# Editing an antibody Fv against the Laroyevirus head-to-tail stopper

The starting design is an antibody Fv set against the head-to-tail stopper protein of Laroyevirus, gripping a loop and the strands beside it.

Target: MIRVDFDVISSMVGPDIPPQRLPHAPRVGDEIELAASGDVFTVKTVTWMLPETIHDEAWVMVRLI

Starting design: VH: QVQLQESGPGLVKPSETLSLTCTVSGGSLDYGNSKSTWIRQSPGKGLEWIGHIFRNGLTDYNPSLKSRLTISIDTSKTQFSLKLSSVTAADTAIYYCVRKNEETYVYIWGQGTMVTVSS VL: DIQMTQSPSSLSASVGDRVTITCQASQDIDNHLNWYQQKPGKAPKLLIYDASKLLTGVPSRFSGSGSGTDFTFTISSLQPEDIATYFCQHLDDKGWAFGGGTKVEIK

Structure prediction before any mutation:
């Protein structure tokens, strides 16, 4: 499982998407649907955040449009 | 209620570093993925985005300022900061900190602080 | 980078008049265009988001429309308390982009 944080790039109003643990990072061009609202977003960028040590986990920032 | 307050020197000499802090009261910087943001306003350039920082330390900067700009966050103090090096008269502006409220989900603005760059 | 071209830069109208302000984006931004009101000595205040959605508590005389590159902000009946500068704004992965503003005054 990998930690994924989300940024809905153009969102001015509305709740943030909470961080998720996913089996794989999303890819650019994937669609993400939110079950609660039915909103659908497209993955624009995926940024891997590498920790300083091998003992810490990498995590991912996914930016959505 | 969540409130944002800018603080720092109102007068900065040319070529020195402008340094501002935004203190968030009644809320947390460690919740959500909201962007802790700096925006400035001047008579010459109007409203101009400076940059933002996420709670995880990831930053995005306005390309025109990027080479002189550092935005930092300290979630334990509920503060985020702005440093702009090598300032000139063009950096004279009202500086605002801006962040989405975790309860209302709408961006809240600080009251703004005037920074004048002058000899 | 996306530039927002806003017009007019200023206008003067009577109480009760319909006021229209336009904003043009340099490229297609879908409906991701927001409108702000700024009164002297105060920070900007969001009125309309996603081109046409009124923020809670904003009077119904304010409205917005448009998509793509051309957007319109309307005050259906200008009130004395609506004296302010109005800005359009877009947010994307290049950050916040603002129009130049429209100063609205009462004759």
């Amino acid at each position: 499982m990998i930690r994924v944080d989300f940024d809905v790039i153009s969102s001015m109003v509305g709740p943030d998407i909470p961080p998720q643990r996913l089996p794989h990072a999303p890819r650019v061009g994937d669609e993400i649907e939110l079950a609660a609202s039915g909103d659908v977003f497209t993955v624009k960028t995926v940024t891997w955040m590498l920790p300083e040590t091998i003992h810490d986990e990498a995590w991912v920032m996914v930016r959505l449009i | 209620q969540v409130q944002l307050q800018e603080s720092g020197p109102g007068l900065v000499k040319p070529s020195e570093t402008l340094s501002l802090t935004c203190t968030v009261s009644g809320g947390s910087l460690d919740y959500g993925n909201s962007k802790s943001t700096w925006i400035r306003q001047s008579p010459g350039k109007g409203l101009e985005w400076i940059g933002h920082i996420f709670r995880n330390g990831l930053t995005d900067y306005n390309p025109s300022l990027k080479s002189r700009l550092t935005i930092s966050i300290d979630t334990s103090k509920t503060q985020f900061s702005l440093k702009l090096s090598s300032v000139t008269a063009a950096d004279t502006a009202i500086y605002y900190c801006v962040r989405k409220n975790e309860e209302t989900y709408v961006y809240i603005w600080g009251q703004g602080t005037m920074v004048t760059v002058s000899s | 980078d996306i530039q927002m071209t806003q017009s007019p830069s200023s206008l003067s109208a009577s109480v009760g008049d319909r006021v229209t302000i336009t904003c043009q984006a340099s490229q297609d931004i879908d409906n991701h265009l927001n409108w702000y009101q700024q009164k002297p000595g105060k920070a900007p205040k969001l009125l309309i988001y996603d081109a046409s959605k009124l923020l809670t508590g904003v009077p119904s005389r304010f409205s917005g429309s448009g998509s793509g590159t051309d957007f319109t902000f309307t005050i259906s009946s200008l009130q004395p308390e609506d004296i302010a500068t109005y800005f359009c704004q877009h947010l994307d992965d290049k950050g916040w982009a603002f129009g130049g503003g429209t100063k609205v005054e009462i004759k």

Residues are numbered sequentially along each chain, without an antibody scheme. Every structure and binding outcome here is computed, and none has been measured.

In the loop, target Met12 lies among VH Tyr107 and VL Asn34, Gln89, Leu91 and Trp96, while CDR-H1 and CDR-H3 hydrogen-bond to the backbone nearby. CDR-H2 covers target Met49, Trp59 and Met61 on the strands. Salt bridges join VH Lys35 to target Asp7, VH Asp60 to target Arg63, and VL Asp93 to target Lys44.

Each mutant is built on, and compared with, the best design so far, called the incumbent.

## 1. What does VH D60Q/Y105F do?

Predicted affinity is lower. Neutral VH Gln60 gives up the salt bridge to target Arg63, and some CDR-H1 hydrogen bonds disappear. VH Phe105 meets target Gly14 and Pro15 as the tyrosine did, so the lost charge is the likelier cause.

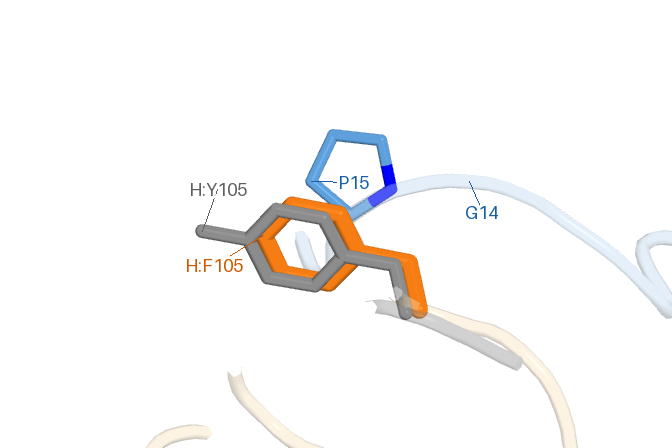
VH Y105F beside target Gly14 and Pro15, with the old side chain gray, the new one orange and target residues blue. Here and below, any dashes link polar atoms that lie close in one sampled model; the text follows the consensus of the predictions, so the two can differ.

## 2. How does VH R55K/L58Q with VL Y49K/D92N fare?

Predicted affinity is far lower, and no reliable pose emerges. VH Leu58 had covered target Met49 and Met61, and VL Tyr49 had touched target Val13. Polar replacements may suit these greasy surfaces poorly, but no edit can be singled out.

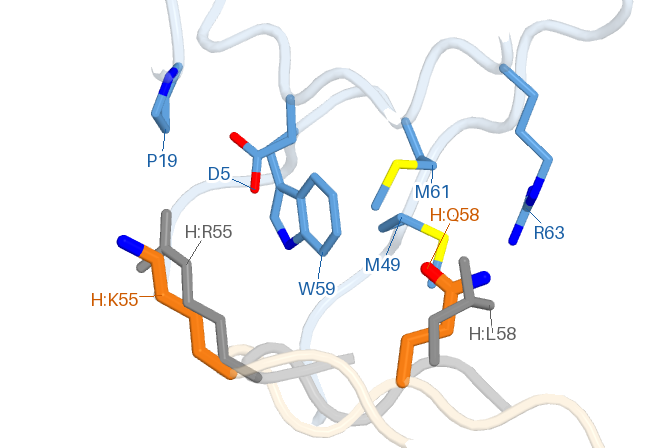
VH L58Q/R55K with target Asp5, Pro19, Met49, Trp59, Met61 and Arg63.

## 3. What about VH D60K/K100Y with VL H32T/Q89L?

The set is predicted to diminish binding sharply, leaving the pose uncertain. VH Lys60 puts a positive charge where aspartate paired with target Arg63. VH Tyr100 removes the amine that bonded to target Ser11 and Gly14. Either could matter, as could altering the VL contacts with target Ser10 and Met12.

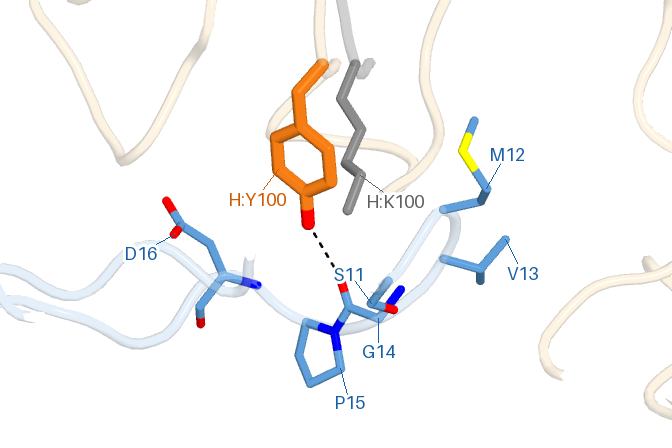
VH K100Y and the target loop from Ser11 to Asp16.

## 4. What follows from VH K35T/L58W?

Predicted affinity is much lower. VH Thr35 loses the lysine's salt bridge to target Asp7 and its hydrogen bond to the target Ile9 backbone, probably being too short as well as uncharged. The bulky VH Trp58 keeps target Met49 but trades Met61 for Thr47.

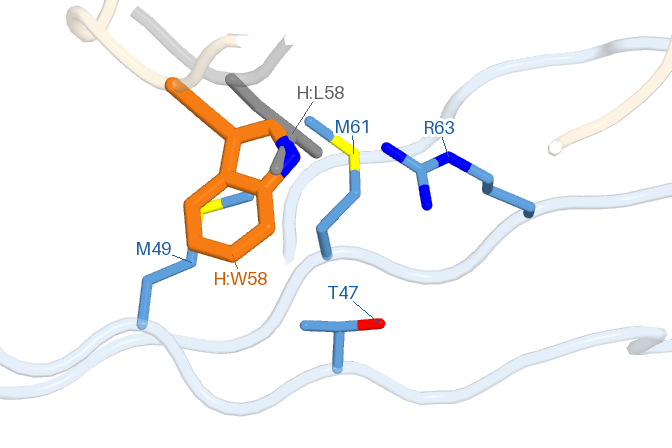
VH L58W with target Thr47, Met49, Met61 and Arg63.

## 5. Does VH N56S/Y107K change anything?

The pair is predicted to boost binding and becomes the incumbent. VH Ser56 still touches target Trp59, VH Lys107 still touches target Met12, and VL Leu46 joins in around that methionine. The CDR-H1 hydrogen bonds lost in the first mutant vanish here too, so the contacts do not readily explain the gain.

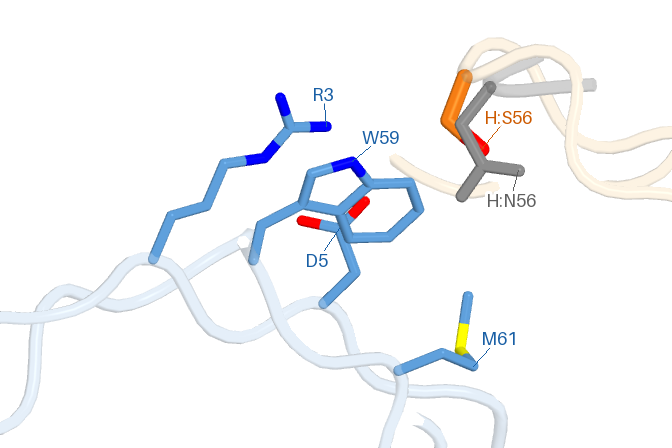
VH N56S near target Arg3, Asp5, Trp59 and Met61.

## 6. How does VH K35R/F54I with VL D92G/D93F compare?

Predicted affinity is far lower, with no dependable pose. VL Phe93 cannot replace aspartate's salt bridge to target Lys44, and VH Ile54 removes a ring that lay against target Asp7 and Met61. These seem likelier culprits than VH Arg35, which keeps its charge.

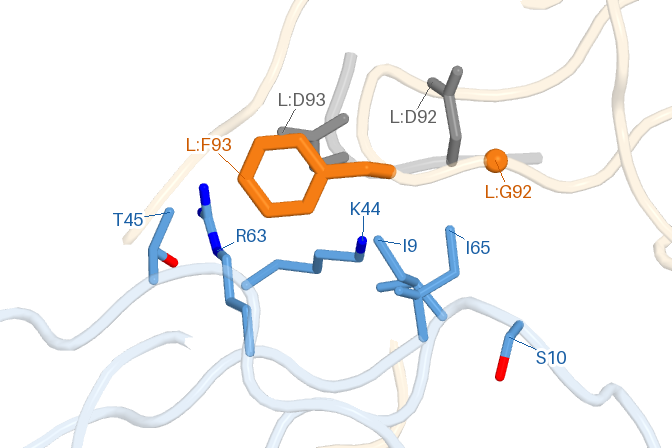
VL D93F/D92G with target Ile9, Ser10, Lys44 and Arg63.

## 7. What happens with VH N33L and VL Y49I?

They are predicted to diminish binding greatly. The amide of VH Asn33 bonded to the backbone of target Phe6 and Ile17, whereas leucine merely rests nearby. VL Ile49 keeps its contacts with target Met12 and Val13, although VL Leu91 loses its backbone bond to target Ser10. The missing amide is a plausible cause.

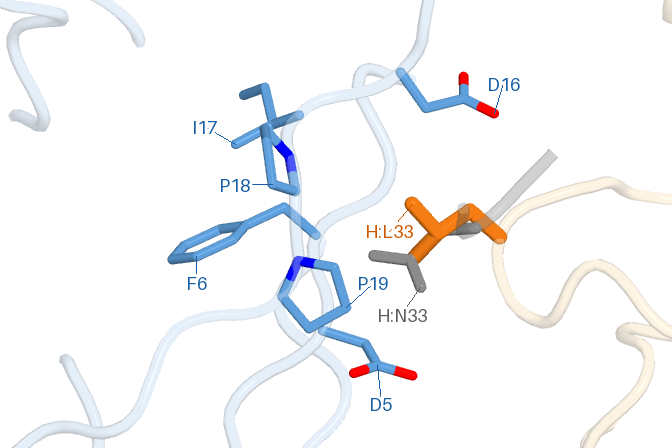
VH N33L among target Asp5, Phe6, Asp16, Ile17 and Pro19.

## 8. What is the effect of VL N34F/L91F?

Predicted affinity is much lower, and the complex cannot be placed with confidence. VL Asn34 bordered target Met12, and VL Leu91 lay against target Ile9 and Ser10. Adding both rings may overcrowd this region, which says little about either alone.

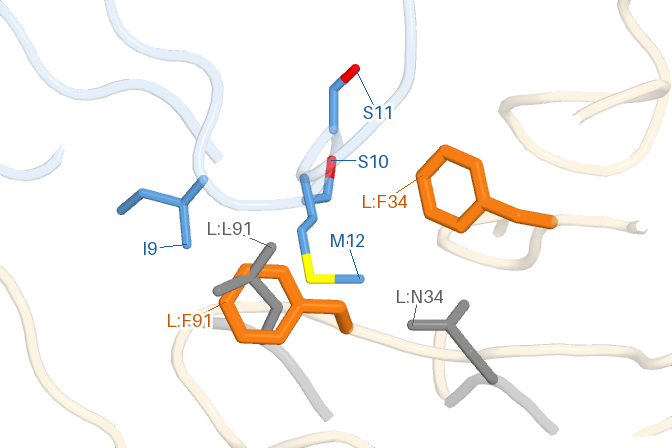
VL L91F/N34F beside target Ile9, Ser10, Ser11 and Met12.

## 9. Where does VH S56P/D60Q lead?

It leads to far lower predicted affinity. VH Pro56 leaves target Trp59, and VH Gln60 again loses target Arg63. VH Arg55 gains a salt bridge to target Asp5, evidently not enough to compensate. Proline's restricted backbone may reshape CDR-H2.

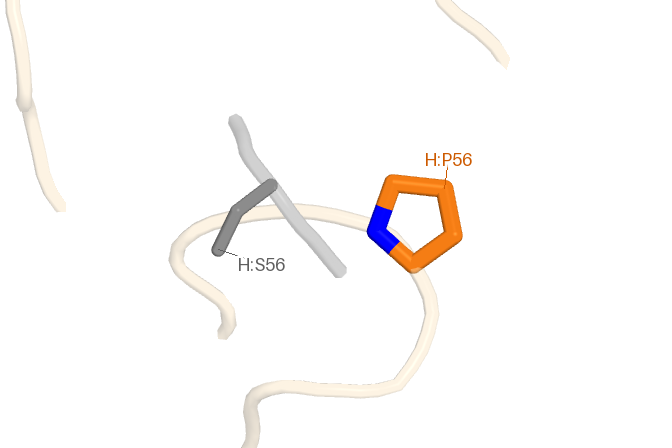
VH S56P, with the earlier binder laid onto the new pose and no target residue near enough to draw.

## 10. What do VH D60T and VL N34I do together?

They are predicted to diminish binding substantially. VH Thr60 only grazes target Arg63, with no salt bridge. VL Ile34 still meets target Met12, but the backbone bond from VL Leu91 to target Ser10 disappears, perhaps because the branched side chain shifts the loop.

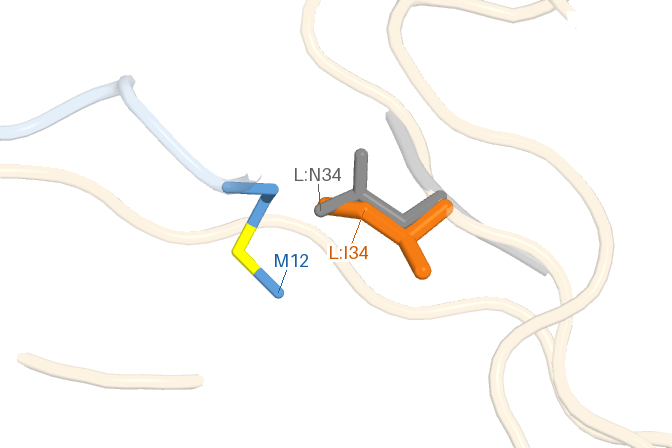
VL N34I next to target Met12.

## 11. And VH F54I/D60N with VL H32F/L91Q?

Predicted affinity is far lower, and no trustworthy pose results. The edits remove the VH Phe54 ring from target Met61 and the charge facing target Arg63, and they change both VL side chains lying against target Ser10. Their effects cannot be separated.

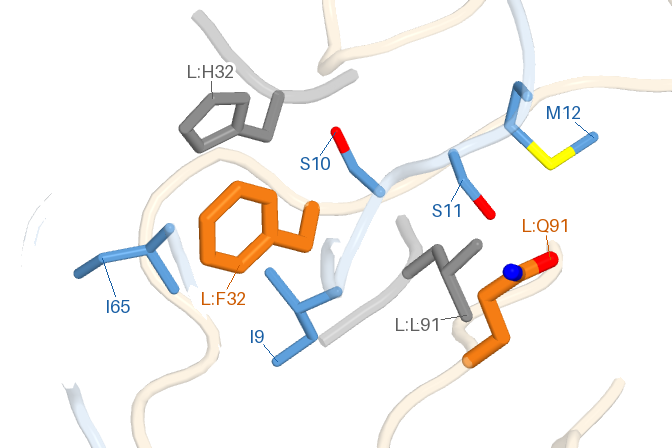
VL L91Q/H32F with target Ile9, Ser10, Ser11, Met12 and Ile65.

## 12. What comes of VH L58P and VL Y49N?

Predicted affinity is about unchanged, so the incumbent stays. VH Pro58 keeps target Met49 and Met61 and adds Trp59, suggesting that a compact nonpolar residue suffices. VL Asn49 holds target Val13 but lets go of Met12. New hydrogen bonds from VH Ser56 and Lys107 may offset that loss.

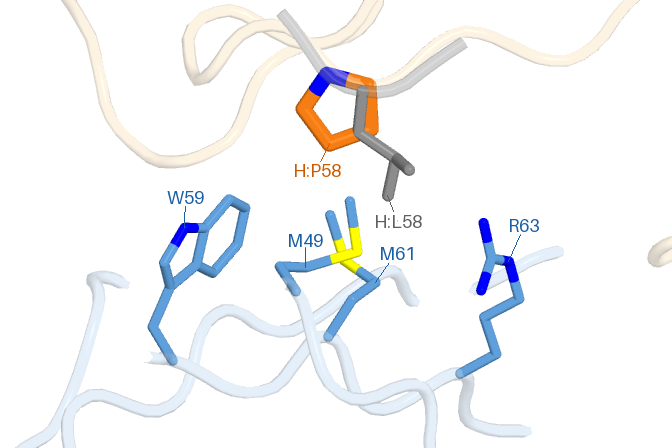
VH L58P with target Met49, Trp59, Met61 and Arg63.

## 13. How does VH F54L/S56G/Y105W with VL D92Q perform?

Predicted affinity is lower. VH Leu54 retains the ring's partners, VH Trp105 extends to target Asp16, and VL Gln92 stays peripheral. VH Gly56, lacking a side chain, scarcely reaches target Trp59. Thinner packing by CDR-H2 might be responsible, though the contacts give no clear answer.

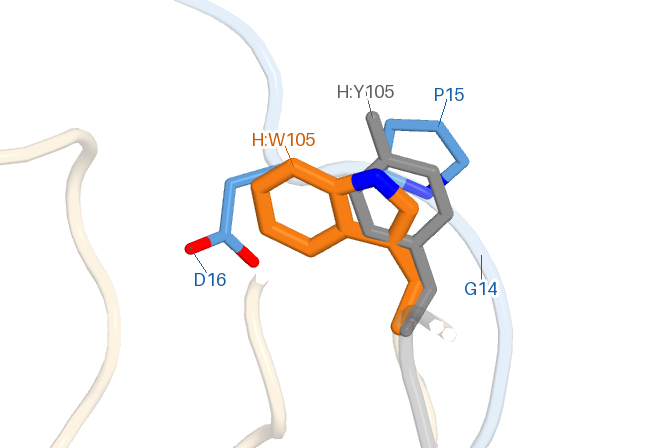
VH Y105W beside target Gly14, Pro15 and Asp16.

## 14. What does VH K35R/E102Y/Y105E/K107Y bring?

It is predicted to boost binding, and all its edits pass into the new incumbent. VH Tyr102 lies against target Asp16, where glutamate made no lasting contact. Removing a negative charge near that aspartate may help.

VH Arg35 keeps the salt bridge to target Asp7, despite the nearby positive charge of target Arg63. VH Glu105 preserves the backbone bond to target Gly14, and the restored VH Tyr107 meets target Met12. No edit can claim the gain alone.

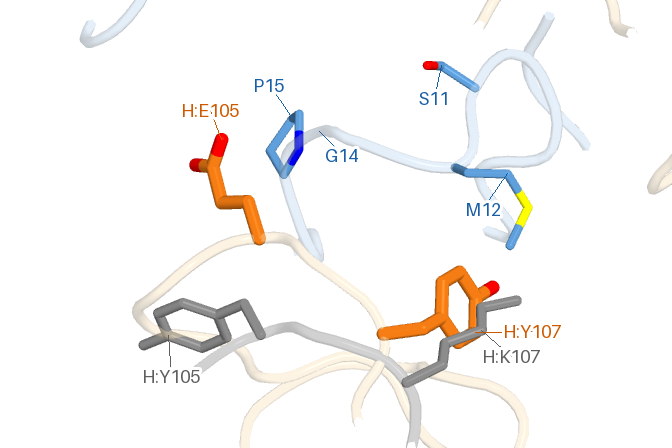
VH Y105E/K107Y with target Ser11, Met12, Gly14 and Pro15.

## 15. What happens with VH S34T/E105V and VL N34L/L91M?

Predicted affinity is much lower. VH Ser34 hydrogen-bonded to target Asp16, but threonine hardly reaches it, and neighboring VH Asn33 loses its bond there too. The extra methyl group may disturb CDR-H1. The other edited residues keep their partners.

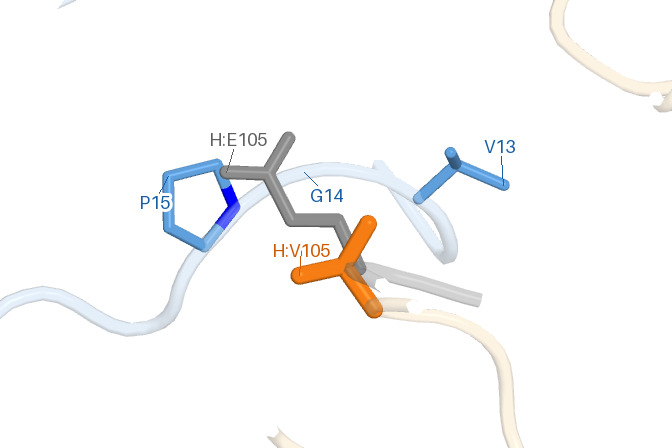
VH E105V near target Val13, Gly14 and Pro15.

## 16. How does VH F54N/E105Q turn out?

The pair is predicted to diminish binding heavily. Small, polar VH Asn54 leaves target Asp7 and only brushes Met61. VH Gln105 keeps glutamate's contacts, which points toward the missing ring without proving it responsible.

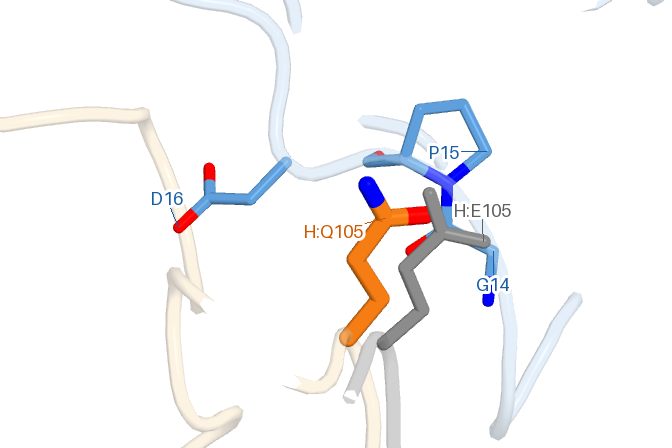
VH E105Q beside target Gly14, Pro15 and Asp16.

## 17. What of VH S34K/R35V/E105G with VL N34W?

Predicted affinity is far lower, with no credible pose. The edits remove the hydroxyl that bonded to target Asp16, the charge that paired with target Asp7, and the side chain against target Pro15. VL Trp34 may also be too large beside target Met12.

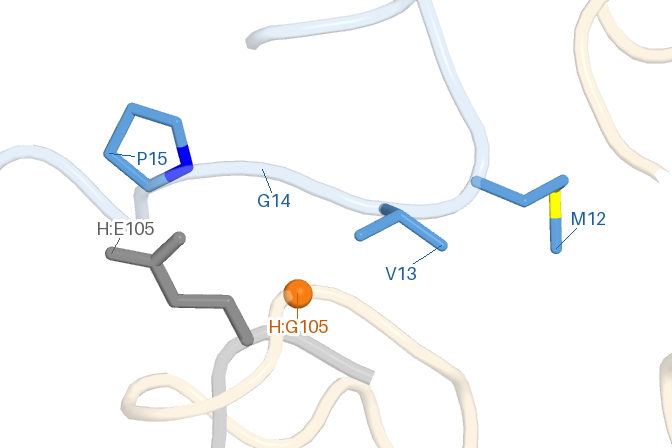
VH E105G, laid onto the earlier design's pose, with target Met12, Val13, Gly14 and Pro15.

## 18. What do VH Y31K and VL N34F do?

Predicted affinity is higher, and both edits are kept. VL Phe34 sets a ring against target Met12, a natural partner for methionine, while VH Lys31 largely gives up the tyrosine's contact with target Pro18. VH Arg35 and Lys100 gain hydrogen bonds to target Ile9 and Ser11, respectively.

The same VL Phe34 appeared in mutant 8, so its value seems to depend on context, possibly on keeping VL Leu91.

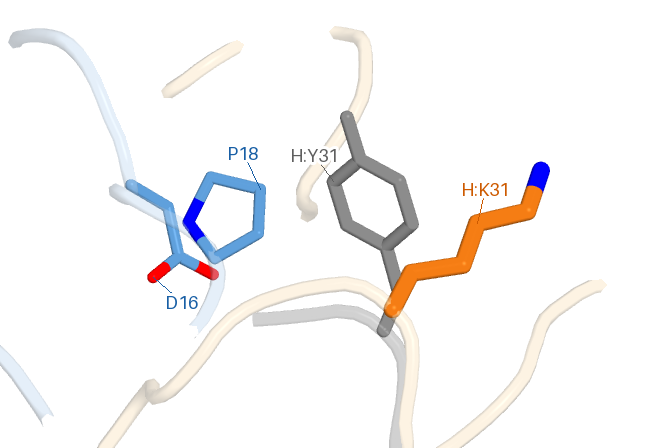
VH Y31K near target Asp16 and Pro18.

## Which design comes out best?

Mutant 18 does, carrying VH Y31K/K35R/N56S/E102Y/Y105E and VL N34F. Its predicted affinity is far higher than the starting design's, and its interface is modelled with confidence.

Best design: VH: QVQLQESGPGLVKPSETLSLTCTVSGGSLDKGNSRSTWIRQSPGKGLEWIGHIFRSGLTDYNPSLKSRLTISIDTSKTQFSLKLSSVTAADTAIYYCVRKNYETEVYIWGQGTMVTVSS VL: DIQMTQSPSSLSASVGDRVTITCQASQDIDNHLFWYQQKPGKAPKLLIYDASKLLTGVPSRFSGSGSGTDFTFTISSLQPEDIATYFCQHLDDKGWAFGGGTKVEIK

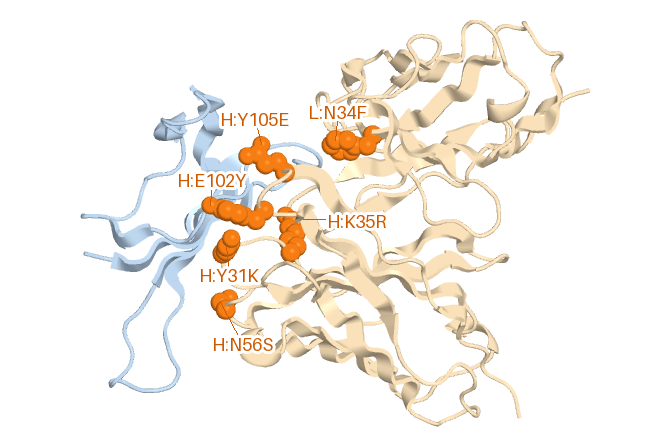
The whole final complex, with the target pale blue, the binder pale orange and side chains that differ from the start as orange spheres.

## What does this target want from a binder?

The predictions favor a snug nonpolar pocket for target Met12, formed by VH Tyr107 and VL Phe34, Leu91 and Trp96, with VH Val106 and VL Tyr49 covering target Val13. Around it, they favor polar groups that bind the target's backbone and side chains: VH Asn33, Ser34 and Lys100. VH Tyr102 adds a ring against target Asp16 and Pro18. VH position 105 keeps its backbone bond with varied side chains, so that bond cannot explain any preference among them.

On the strands, the favored residues are a long positive side chain at VH 35 for target Asp7, aspartate at VL 93 for target Lys44, phenylalanine at VH 54, serine at VH 56 and a modest nonpolar residue at VH 58.

The predictions disfavor removing those charges, losing the VH Phe54 ring, or replacing VL Leu91. Every mutant that changes VH Asp60 also fares worse, although its salt bridge is not among the best design's contacts. Because all the edits come in groups, these preferences remain inferences.